User: Which surface of this DUF1851 domain-containing protein does the minibinder cover?

Target: MAWNGATVDTTAWIEHRRGLDGELLGWMRPEGDAFVVIDLLGRERTEALDWLAAEEFLEELGIGYLADKYELKLETGQWQPVRIIEVSTAVISLKQEDCGDMTAPSVYYRASFPMDERELRPAA

Starting binder: QLKEEMEKAMEIMKKQAEILFRSYMNANRKVMKKLKEELEEADGEDAEEVIKEFMKKMIKFFKRFVRKMMYIMMQFMANLEKIEEEEEKKEKQ

Backbone model:
């Protein structure tokens, strides 16, 4: 039940960026007087936290998880090894892993933001 | 139409800035409340250390808020430039 058809309005989400280079780390979604941390795949990472705790969570989380190896669930039910190429609130772009065939055409997949947890899992 | 696109960009910027400012003021009030409570429980040297720690937090908090507001304004200005560039392309056709 990661995504159930609820409309996601990201305009109200507060961006949090790394101070050194301005890199977007994610969002703090207001929930009452607190904030739920949202990562770059659109996934909720925490319960509601105070502002400073939410910022520090995003600082510690970083963006390194985007470089991890993942598997994408295809329509066939097969899990396809992929890499995350680009993330935005408009689209999440994924690329099929090149499993040793350097001459094969690149295969790309496009997914909606937020990324459905049931369709993307860590490889390992 | 050009005017409508610029007005939409401005309304988005206004909404983002309002949410950020309101959220900051609410969070600031909570931090000040916690400081007050800790000072009531502290004595002597402990009170001085409590204040030093909160000043560090308040400075970081304010700097991050200012940066967030700056990015909202920068995004708004970039959106306006994009709108003007697209209009110039249409006029040259």

Expert: It covers a hydrophobic patch formed by the target's strand residues Ile14 and Phe35 and helix residues Trp51 and Leu52, bordered by acidic side chains. The binder's first helix sets Leu20, Ser23, Tyr24 and Ala27 around that tryptophan. From its second helix, Arg64 and Lys68 both form salt bridges with target Glu55. All structures and effects on binding here are a prediction model's estimates, plausible but not measured.

User: What happens if the binder takes Ser23 to Asp, Ala27 to Leu and Arg64 to Asp?

Expert: Predicted affinity falls sharply, and the model cannot place the binder reliably. Arg64 originally pairs with target Glu55, Glu56 and Glu59, which would probably repel an aspartate. The other mutations put charge and bulk beside target Trp51, so any of them may contribute.

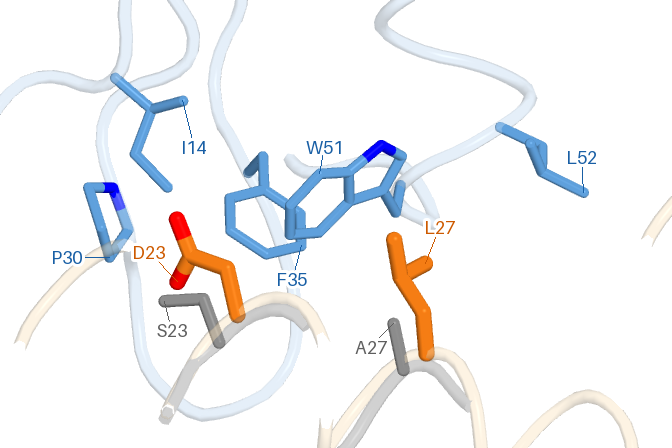
Ser23 to Asp and Ala27 to Leu, overlaid on the earlier pose near target Phe35 and Trp51, with old side chains gray, new ones orange and target residues blue. Throughout, dashed lines are the polar contacts of just the one model drawn; the description keeps to bonds found in a majority of the models.

User: What about Ala27 to Phe with Lys68 to Tyr?

Expert: This trial ranks far below the start, with no dependable pose. Lys68 normally touches target Ile14 and Trp51, hydrogen-bonds to His16 and pairs with Glu55. Tyrosine lacks its charge, while Phe27 may crowd the tryptophan.

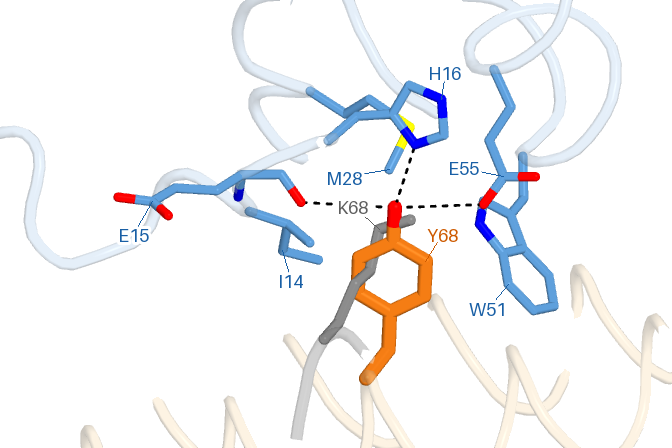
Lys68 to Tyr, beside target His16, Trp51 and Glu55.

User: And Lys15 to His with Ser23 to Ile?

Expert: The variant is predicted to bind more weakly. His15 touches target Thr11 and Ala12 but loses the salt bridge to Asp9. Ile23 reaches more of the target, adding Pro30 and Asp33, yet binder Lys30 loses its hydrogen bond to the Asp33 backbone. The extra bulk may displace its neighbours.

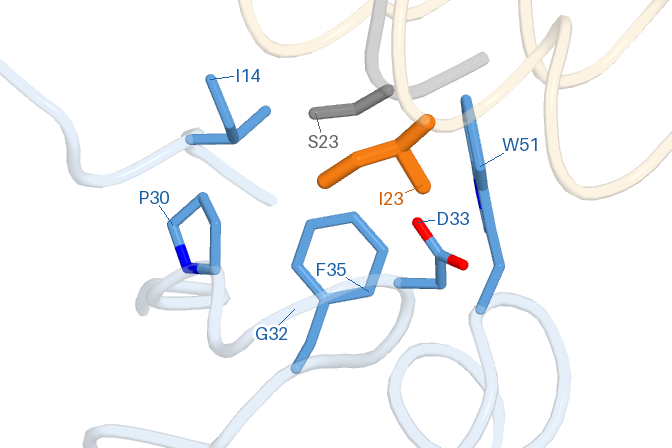
Ser23 to Ile, among target Pro30, Asp33, Phe35 and Trp51.

User: How do Ile19 to Tyr and Phe61 to Ile fare?

Expert: Predicted affinity is about unchanged, so the start remains the best design so far. Position 19 trades target Ala12 and Ile14 for Pro30 and Phe35. Ile61 keeps phenylalanine's contacts with target Trp51 and Leu52, suggesting that a ring is unnecessary there.

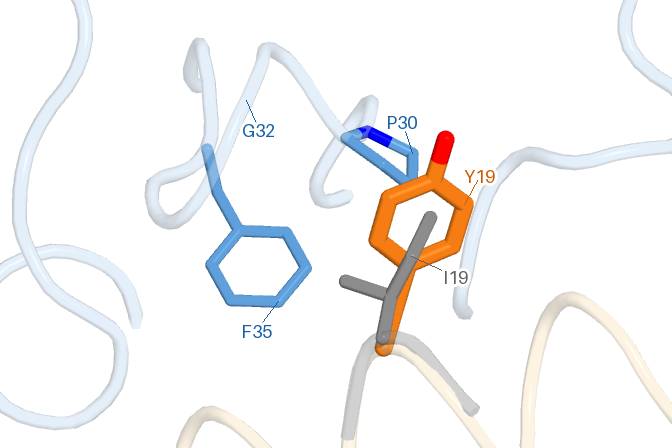
Ile19 to Tyr near target Pro30 and Phe35, with the old binder overlaid on the new pose.

User: Suppose Ile19 to Tyr comes with Lys60 to Asn instead?

Expert: The modelled interaction gets much weaker. Tyr19 rests on target Pro30, and Asn60 gives up the salt bridge to target Glu56. Since the tyrosine is tolerated in the previous trial, the lost charge is the likelier cause, though it is not tested alone.

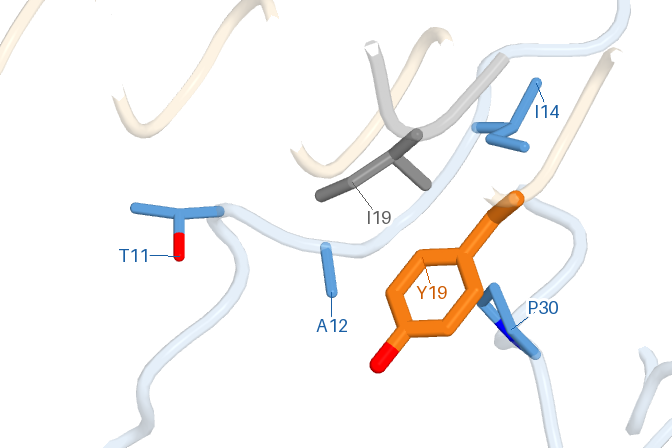
Ile19 to Tyr, with target Ala12, Ile14 and Pro30.

User: What does Phe61 to Ile do alongside Lys68 to Met?

Expert: The design ranks far lower. Ile61 still meets target Trp51 and Leu52, but Met68 only grazes the target, without the bonds to His16 and Glu55. Methionine resembles lysine's stem, so the missing charged tip probably matters.

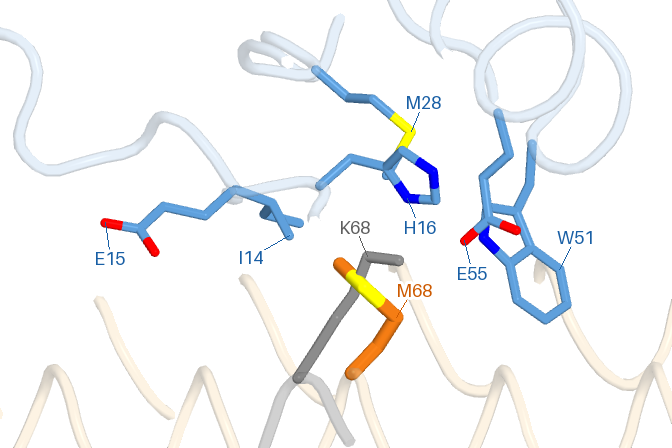
Lys68 to Met, near target Ile14, His16 and Glu55.

User: And Lys15 to His plus Phe61 to Val?

Expert: It ranks about level with the start and is not kept. Val61 holds target Trp51 but lets go of Leu52, while His15 merely brushes target Ala12. The salt bridge from Lys15 to target Asp9 therefore looks dispensable.

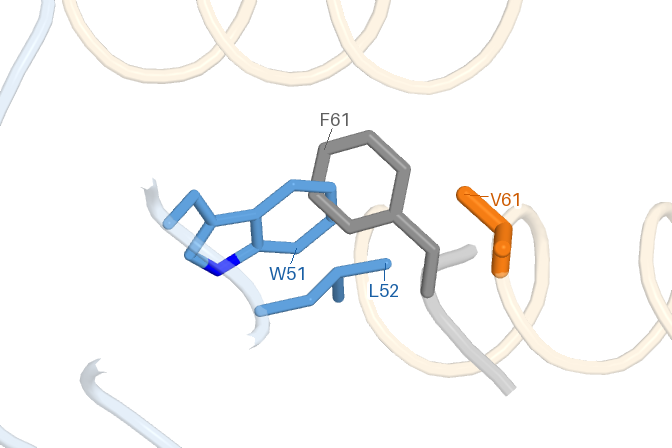
Phe61 to Val, beside target Trp51 and Leu52.

User: What follows from Lys68 to Phe and Tyr71 to Gly?

Expert: Binding becomes far less likely, by the model, and no clear pose emerges. Phenylalanine cannot replace lysine's polar bonds. Glycine removes the ring that lies against target Arg17 and may also loosen the second helix.

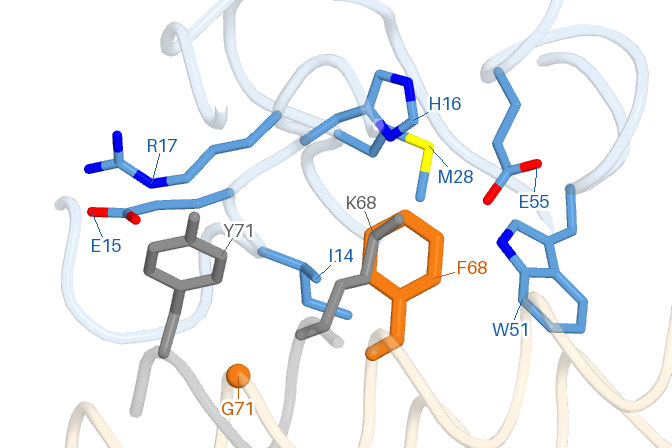
Lys68 to Phe and Tyr71 to Gly, with target His16, Arg17 and Glu55.

User: What if Lys68 to Phe is paired with Tyr24 to Ile?

Expert: Predicted affinity again drops steeply, leaving the placement uncertain. Losing the lysine's bridge to target Glu55 is the shared suspect, although removing Tyr24's ring from target Trp51 could add to the cost.

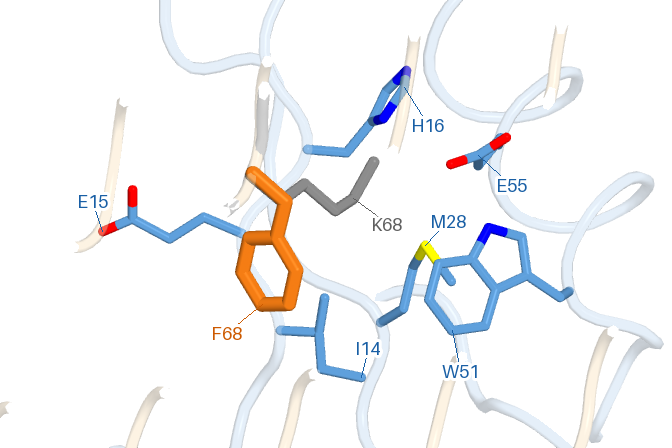
Lys68 to Phe, overlaid on the earlier pose near target His16, Trp51 and Glu55.

User: How about Gln16 to Ser, Ile19 to Val and Arg64 to His?

Expert: This binder is predicted to bind far more weakly and has no trustworthy pose. The side chains facing target Thr11, Ala12 and Ile14 shrink, and histidine, short and mostly neutral, is probably a poor substitute for arginine among the target's glutamates.

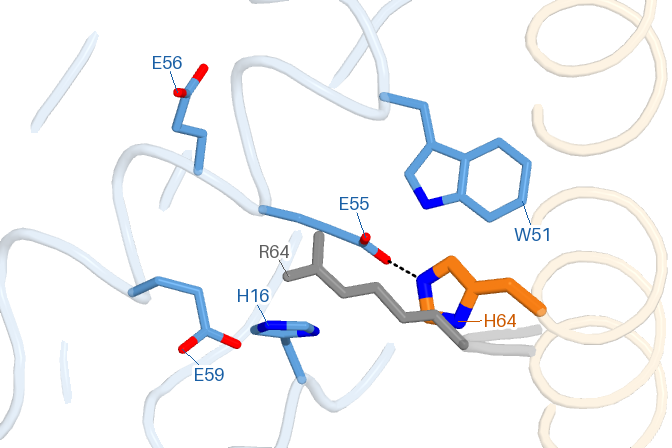
Arg64 to His, near target Glu55, Glu56 and Glu59.

User: And Ser23 to Ala, Glu48 to Ala and Lys68 to Leu?

Expert: The trial ranks much lower, without a settled binding position. Glu48 has no lasting target contact to lose, and alanine is close to serine in size. Suspicion falls mainly on Leu68, which cannot pair with target Glu55.

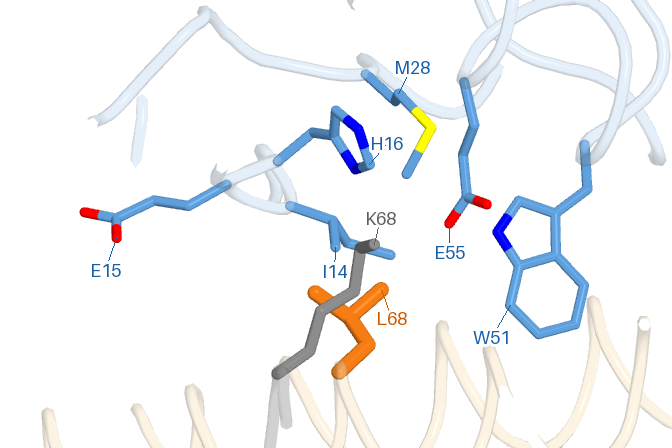
Lys68 to Leu, with target Ile14, His16 and Glu55.

User: What comes of Tyr24 to Ile, Lys30 to Arg and Arg67 to His?

Expert: The modelled interaction weakens greatly, and its geometry is unresolved. In the start, Tyr24 leans on target Trp51, Lys30 bonds to the target's Asp33 backbone, and Arg67 hardly reaches target Gly19. Losing the aromatic packing is one plausible cause.

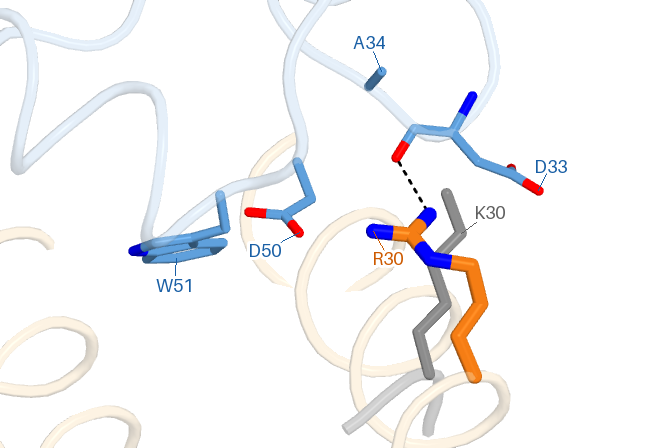
Lys30 to Arg, near target Asp33, Asp50 and Trp51.

User: What about Gln16 to Leu, Val50 to Ala and Tyr71 to Thr?

Expert: Predicted affinity rises, making this the best design so far. The pose shifts: where Gln16 touches target Thr11, Leu16 lies against Ala12, Ile14 and Pro30, a nonpolar group that should suit leucine. Position 71 moves from target Arg17 to Glu15, and position 50 stays off the interface. All three mutations carry forward, with their separate effects unknown.

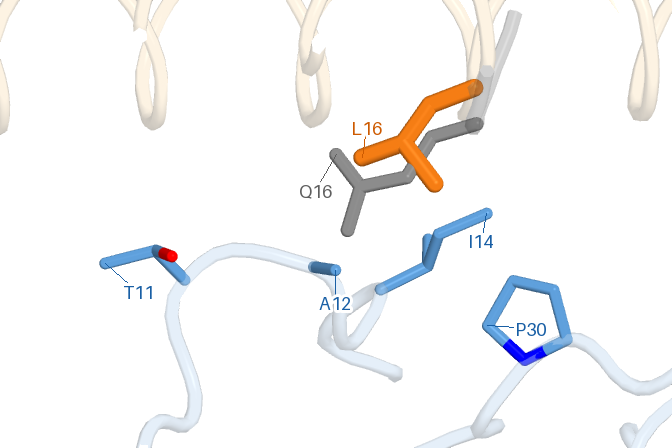
Gln16 to Leu near target Ala12, Ile14 and Pro30, with the old binder overlaid on the new pose.

User: On that design, what do Arg64 to Tyr and Lys68 to Met do?

Expert: They make binding much less likely, by the model, which finds no convincing pose. Both original residues still pair with target Glu55 after the shift, and neutral replacements presumably leave that charge without a partner.

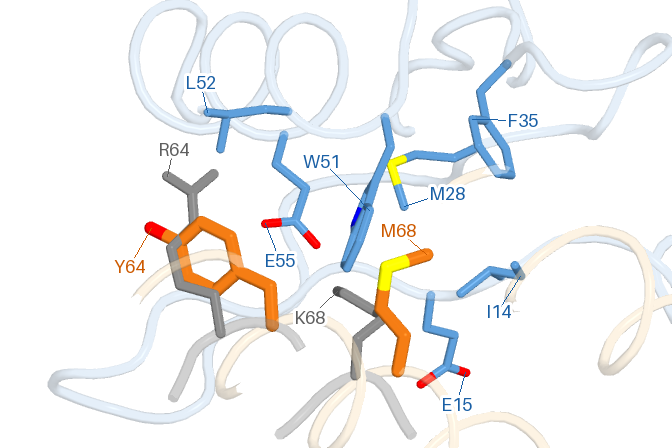
Arg64 to Tyr and Lys68 to Met, around target Trp51, Leu52 and Glu55.

User: And Ile19 to Ala with Phe61 to Ile?

Expert: This variant is predicted to bind more tightly, and both mutations are kept. Ala19 retains the contacts with target Pro30 and Phe35, while Ile61 adds target Trp51 to Leu52. Binder Arg22 gains a hydrogen bond to the target's Gly32 backbone, perhaps because smaller side chains let the helices settle closer.

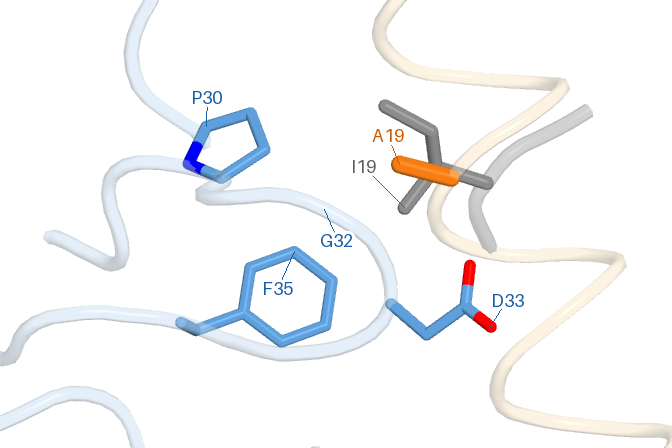
Ile19 to Ala, beside target Pro30, Gly32 and Phe35.

User: From there, how do Ala19 to Trp and Arg64 to Leu fare?

Expert: The modelled interaction gets weaker. Leu64 still touches target Trp51 but loses Leu52 and the Glu55 salt bridge. Trp19 bonds to the target's Gly32 backbone, yet binder Arg22 and Ser23 lose their own bonds to that loop, possibly through crowding.

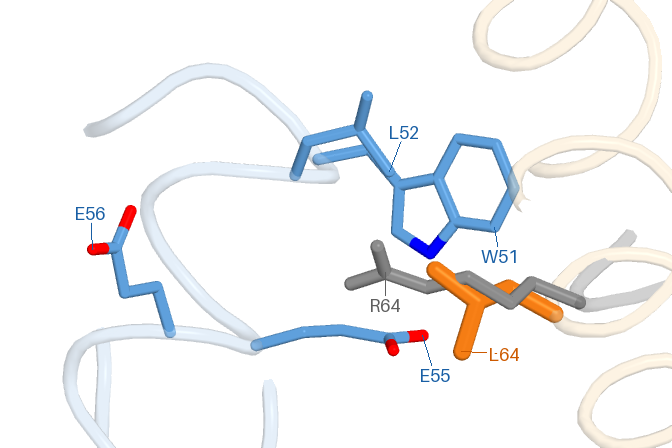
Arg64 to Leu, with target Trp51, Leu52 and Glu55.

User: What about Ile12 to Thr, Asn26 to Ile and Met74 to Arg?

Expert: Predicted affinity holds roughly steady, and the mutations are not adopted. Thr12 touches target Ala12 as isoleucine does, Ile26 makes fuller contact with target Asp33, and position 74 has no stable partner either way. These positions appear peripheral.

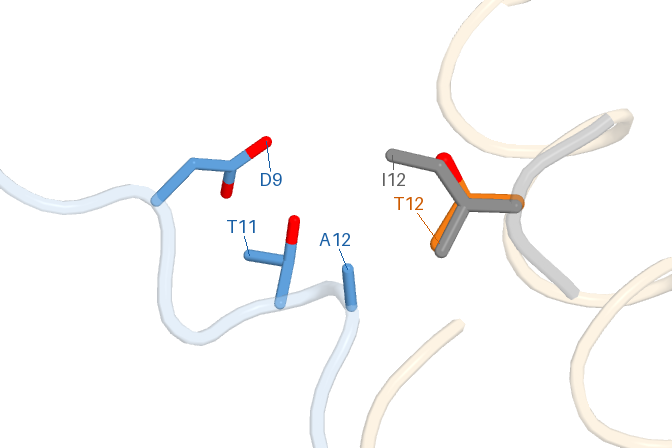
Ile12 to Thr, near target Thr11 and Ala12.

User: And Leu20 to Phe, Lys68 to Tyr and Gln75 to Asn?

Expert: The result ranks far below the best design so far. Phe20 extends from target Trp51 to Ile14, Met28 and Phe35, and Tyr68 hydrogen-bonds to target His16 and Glu55. However, lysine's salt bridge is gone, and the shorter Asn75 loses the bonds to the target backbone at Trp13 and Glu15. Added packing apparently cannot compensate.

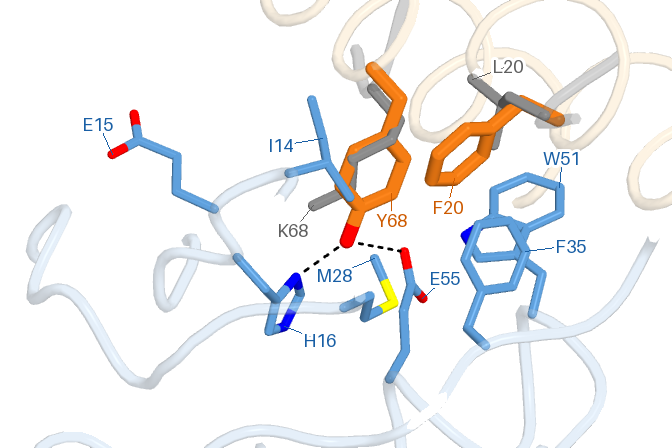
Leu20 to Phe and Lys68 to Tyr, among target His16, Met28, Trp51 and Glu55.

User: Which design is best overall, and what does this target want?

Expert: The best carries Gln16 to Leu, Ile19 to Ala, Val50 to Ala, Phe61 to Ile and Tyr71 to Thr. It ranks higher than the start, and its interface is predicted with confidence.

Final binder: QLKEEMEKAMEIMKKLAEALFRSYMNANRKVMKKLKEELEEADGEDAEEAIKEFMKKMIKIFKRFVRKMMTIMMQFMANLEKIEEEEEKKEKQ

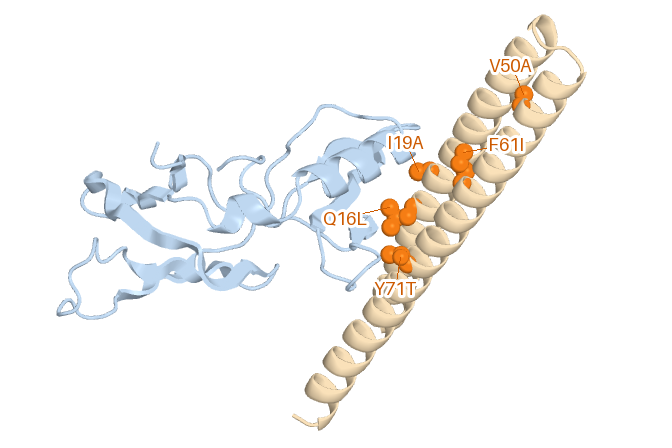
The final complex, with the target pale blue, the binder pale orange and side chains that differ from the start as orange spheres.

The predictions favor long, positive side chains at binder positions 64 and 68, both paired with target Glu55. Every trial replacing either ranks lower, though always alongside other mutations. They also favor Leu16 against target Ala12, Ile14 and Pro30, a small Ala19 over target Phe35, and Leu20, Tyr24 and Ile61 around target Trp51. Binder Arg22, Ser23 and Gln75 supply polar groups that bond to the target's backbone.

The changes to avoid, by the model, are neutral or acidic replacements facing the target's glutamates, probably the loss of the ring at position 24, and extra bulk that comes at the expense of existing hydrogen bonds and salt bridges.